Student: The target is a large polyvalent protein associated domain-containing protein from Burkholderia: MSVGQRIHSLLYGGRNGIVYAIHGEQHPEGVQSLAHAVMHGGGAEFDIVFDNGTISHRLPECILRGVQWRVHDDIADADEIAAALANAATMQATRAAQAAETRQRADDKRVRLATASEYRHLKQGDDVYSGRLAAANIRIELKRAFPGVKFSVRMTHYGAVSVHWTDGPRQAEVEALCRRYKAGRFNSMEDIYEHAVQPWHHVFGGLEYLSVSREESAALVAQAIDAVYAGHAASLAAIPKPAPEQFRRGELIHVCVPGLARDLHTLICAQLRDVA

The starting minibinder is: SFIEDLLERLKKEGTKHVAIFVPIDDPDNDDPNLQKYKVFIYTRKGKDPDYKVRELDEPIPLPRQ

Where do they meet?

Tutor: The binder's first strand pairs with the target backbone at A37, M39 and G41. Its helix covers target L34, V38 and H40, and its tail lies along target L11 and Y12. Every structure and outcome here is predicted, not measured.

Student: Binder loop residue K16 grazes target G42, while K38 has no stable contact. Is predicted binding up, down or flat with K16G+K38R?

Tutor: Down. No reliable pose emerges. Glycine may loosen the loop, but neither substitution is tested alone.

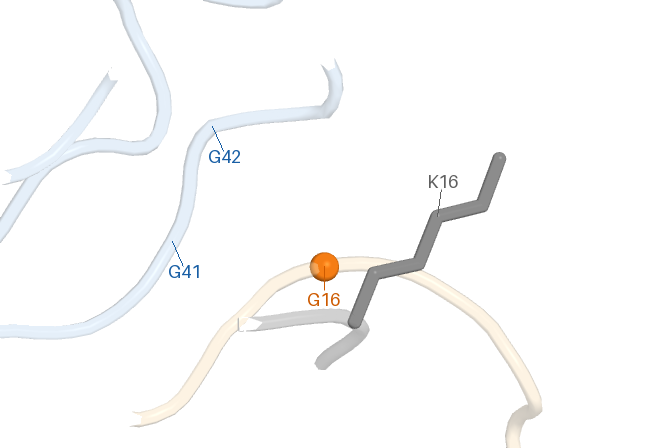
K16G, with the old side chain gray, the new residue orange, and target G41 and G42 blue. Throughout, dashed lines are the polar contacts of just the one model drawn; some don't hold up in repeat predictions, and the text doesn't count them.

Student: The binder's helical E8 makes no lasting contact. Does E8D improve predicted recognition?

Tutor: No, it is essentially unaffected. Aspartate likewise stays off the target.

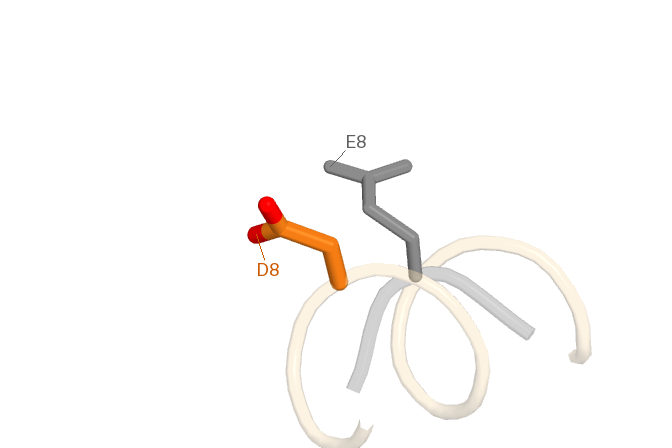
E8D, with no target residue near enough to draw.

Student: P61, in the binder's last strand, rests on target Y12. If built, would P61F beat the incumbent?

Tutor: Most likely, yes, and it becomes the incumbent. Phenylalanine only brushes target L10, Y12 and G13, so contacts don't readily explain the gain.

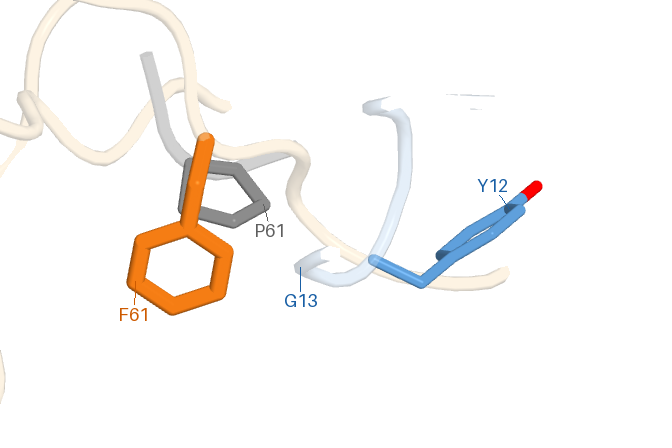
P61F beside target Y12 and G13.

Student: Binder I41, in the second strand, meets target P60 and I63, while binder I60 meets target L11. Good or bad for binding: I41V+I60V?

Tutor: Bad, by prediction. Binder V60 keeps its partner, but V41 loses target I63. Shorter reach may be the cost, though neither substitution is isolated.

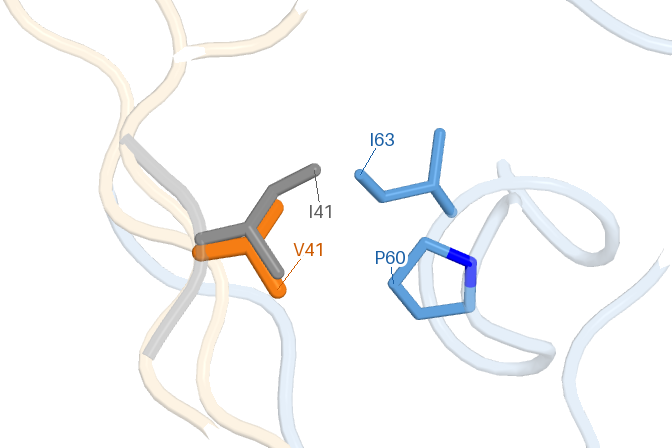
I41V beside target P60 and I63.

Student: Binder loop residue T15 skims target H40 and G41. Up, down or flat for T15L?

Tutor: Predicted binding is sharply down. Leucine settles against target H40, but the binder's tail loses packing with target L11 and Y12. The extra bulk may disturb the fit elsewhere.

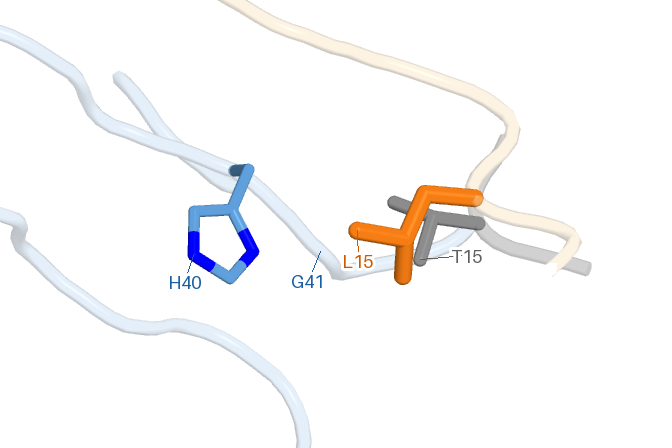
T15L beside target H40 and G41.

Student: Binder H17 pairs with target G41, hydrogen-bonds to E45 and contacts P60. Binder P27 is free, and Q65 touches target H36. Does H17Y+P27D+Q65N improve recognition?

Tutor: No, modelled recognition is about the same. Tyrosine keeps the backbone pairing and packs against target G42, G43, E45 and P60, which may suffice. Aspartate grazes target M189, and asparagine makes no stable contact.

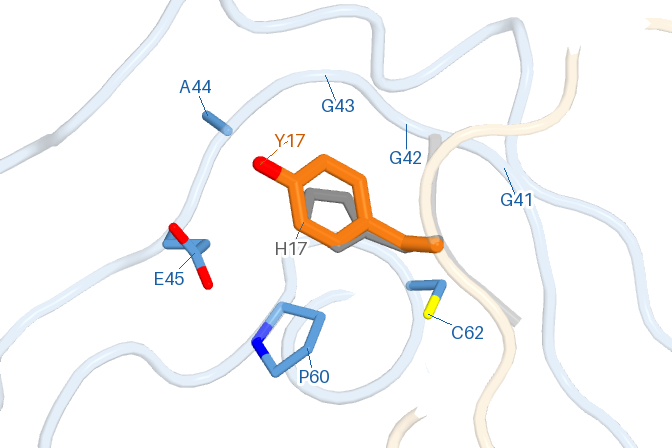
H17Y among target G41, G43, E45 and P60.

Student: Binder Y37 lies off the interface, while loop residue E58 touches target Y12 and salt-bridges R15. Would Y37H+E58I beat the incumbent?

Tutor: Most likely, yes, so both carry forward. Histidine stays uninvolved, while isoleucine nestles among target Y12, F50, S56 and W69. This aromatic patch plausibly rewards burying a nonpolar side chain more than keeping the salt bridge, although Y37H could contribute.

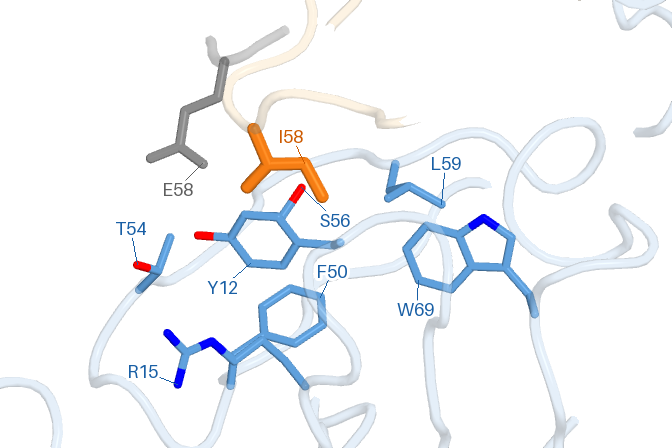
E58I among target Y12, R15, F50, S56 and W69.

Student: The binder's helical L10 contacts target H40, and its F21 pairs with target A37 and covers A37 and M39. Good or bad: L10Q+F21A?

Tutor: Neither, as predicted. Glutamine loses target H40 and alanine loses M39, but the backbone pairing survives. New contacts from the binder's helix to target L34 and V38 may compensate.

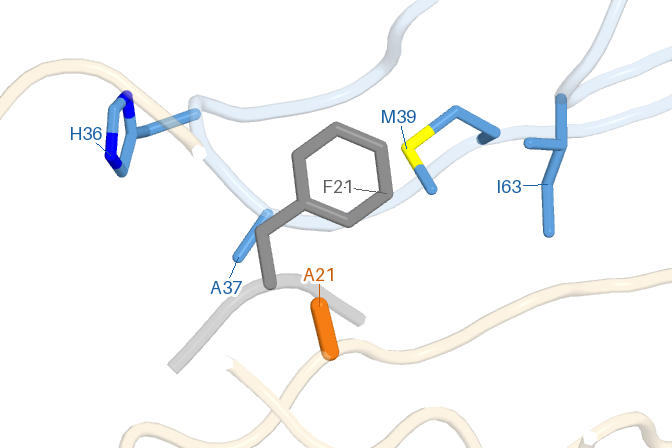
F21A beside target A37 and M39.

Student: Binder loop residue D26 has no steady partner in the incumbent. Up, down or flat for D26K?

Tutor: Flat, in the prediction. Lysine finds no partner either, which probably explains why reversing the charge matters so little.

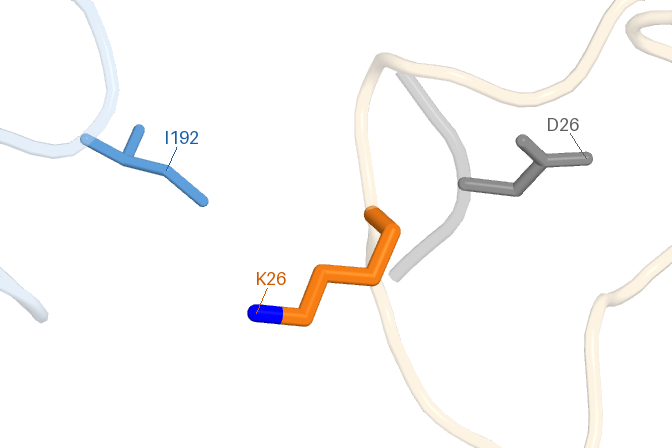
D26K near target I192.

Student: Binder I3 is free, T43 grazes target E45, and binder L62 leans on target L11. Does I3V+T43N+L62V improve recognition?

Tutor: Yes, predicted recognition improves, making this the incumbent. Binder V3 stays free, while N43 and V62 only brush the same partners. Binder H17 regains a hydrogen bond to target E45 as binder R54 loses its salt bridge there. Nothing clearly accounts for the gain.

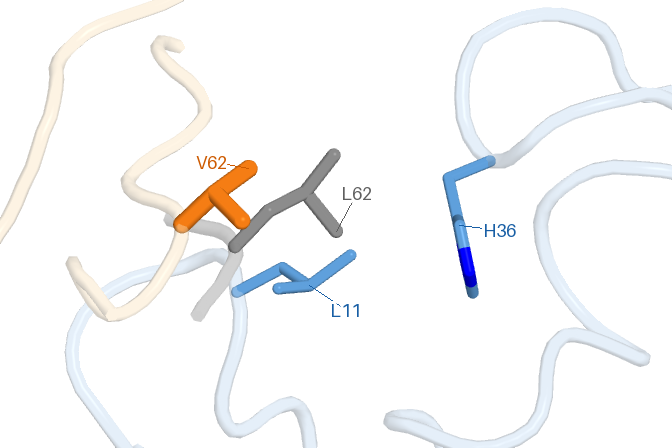
L62V beside target L11 and H36.

Student: Binder F21 covers target A37 and M39, I41 meets target P60 and I63, and binder I58 sits in the aromatic patch. Would F21I+I41V+I58E beat the incumbent?

Tutor: Probably not; it is expected to fall far short. These positions lose target M39, I63, F50 and W69, leaving glutamate against target Y12 and T54. Lost hydrophobic packing is the likely cause, but the blame cannot be apportioned.

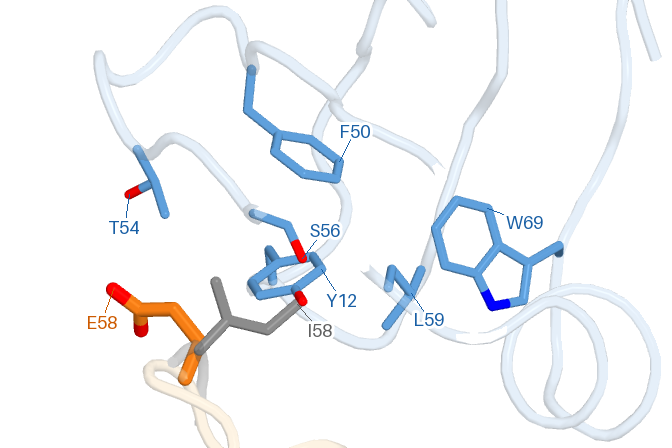
I58E among target Y12, F50, T54 and W69.

Student: R54, in the binder's third strand, lies against target R58 and hydrogen-bonds to its backbone. Good or bad: R54Y?

Tutor: Very bad for predicted binding. Tyrosine merely skims target R58 and P60, and binder D57 and I58 lose contacts too. Arginine's long, flexible hydrogen-bond donor probably anchors this stretch in a way a rigid ring cannot.

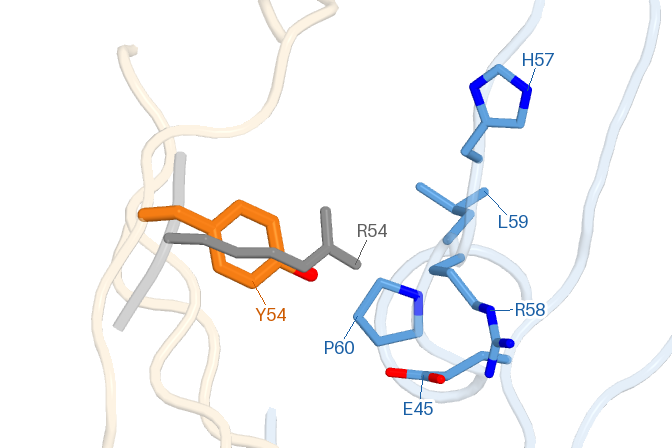
R54Y beside target H57, R58 and P60.

Student: Binder F2 brushes target L34, R54 holds target R58, and binder F61 now pairs with target L11, backbone to backbone. Up, down or flat for F2V+R54Y+F61R?

Tutor: Far down, as modelled. The pose shifts, and binder V2 and Y54 have no stable contact. Binder R61 hydrogen-bonds to the target backbone at L10 and G13. R54Y alone is damaging enough that it could explain this, so the other substitutions are hard to judge.

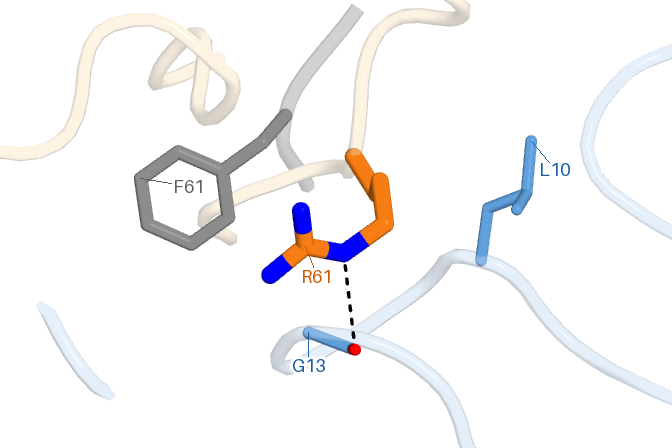
F61R near target L10 and G13, with the old binder overlaid on the new pose.

Student: Starting from that same pairing with target L11, does F61L improve recognition?

Tutor: No, predicted recognition worsens greatly. Leucine loses the pairing and hardly touches target L11. Unlike proline, both residues offer a backbone NH, so that alone seems insufficient; the aromatic ring may help seat the strand.

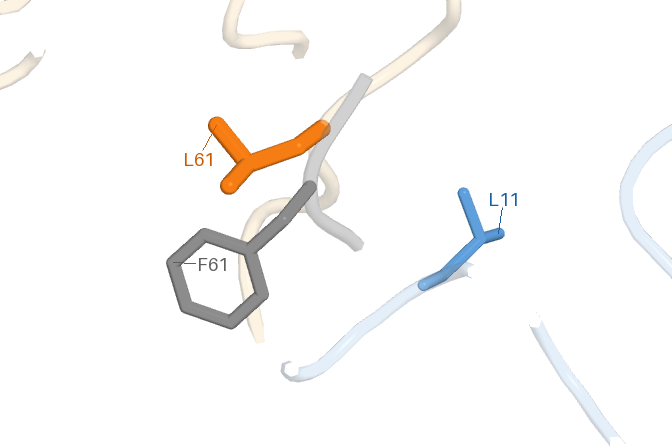
F61L beside target L11.

Student: Which variant is best overall?

Tutor: The one carrying I3V+Y37H+T43N+E58I+P61F+L62V, predicted to bind far better than the start, with a confidently modelled interface: SFVEDLLERLKKEGTKHVAIFVPIDDPDNDDPNLQKHKVFIYNRKGKDPDYKVRELDIPIFVPRQ

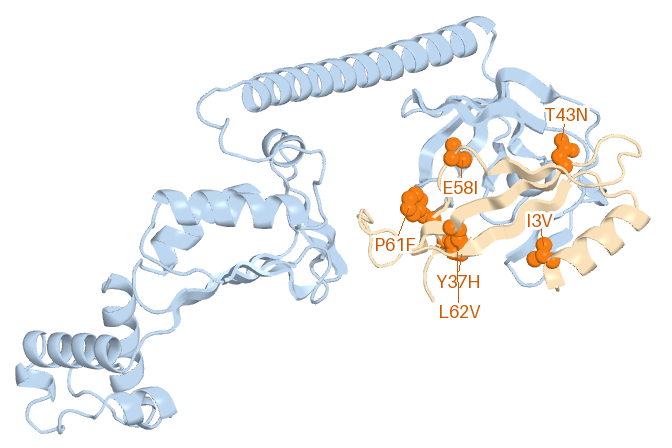
The final complex, with the target pale blue, the binder pale orange and substituted side chains as orange spheres.

Student: What does this target want from a binder?

Tutor: The predictions favor backbone pairing through binder positions 17, 19 and 21, with some side-chain freedom at 17 and 21. Around that strand, they favor isoleucine at 58 for the target's aromatic patch, arginine at 54 to reach its backbone, phenylalanine at 61, and probably isoleucine at 41 to span target P60 and I63.

In the binder, they disfavor leucine at 15 or 61, tyrosine at 54, and the combinations that shorten 41, return glutamate to 58 or put glycine at 16.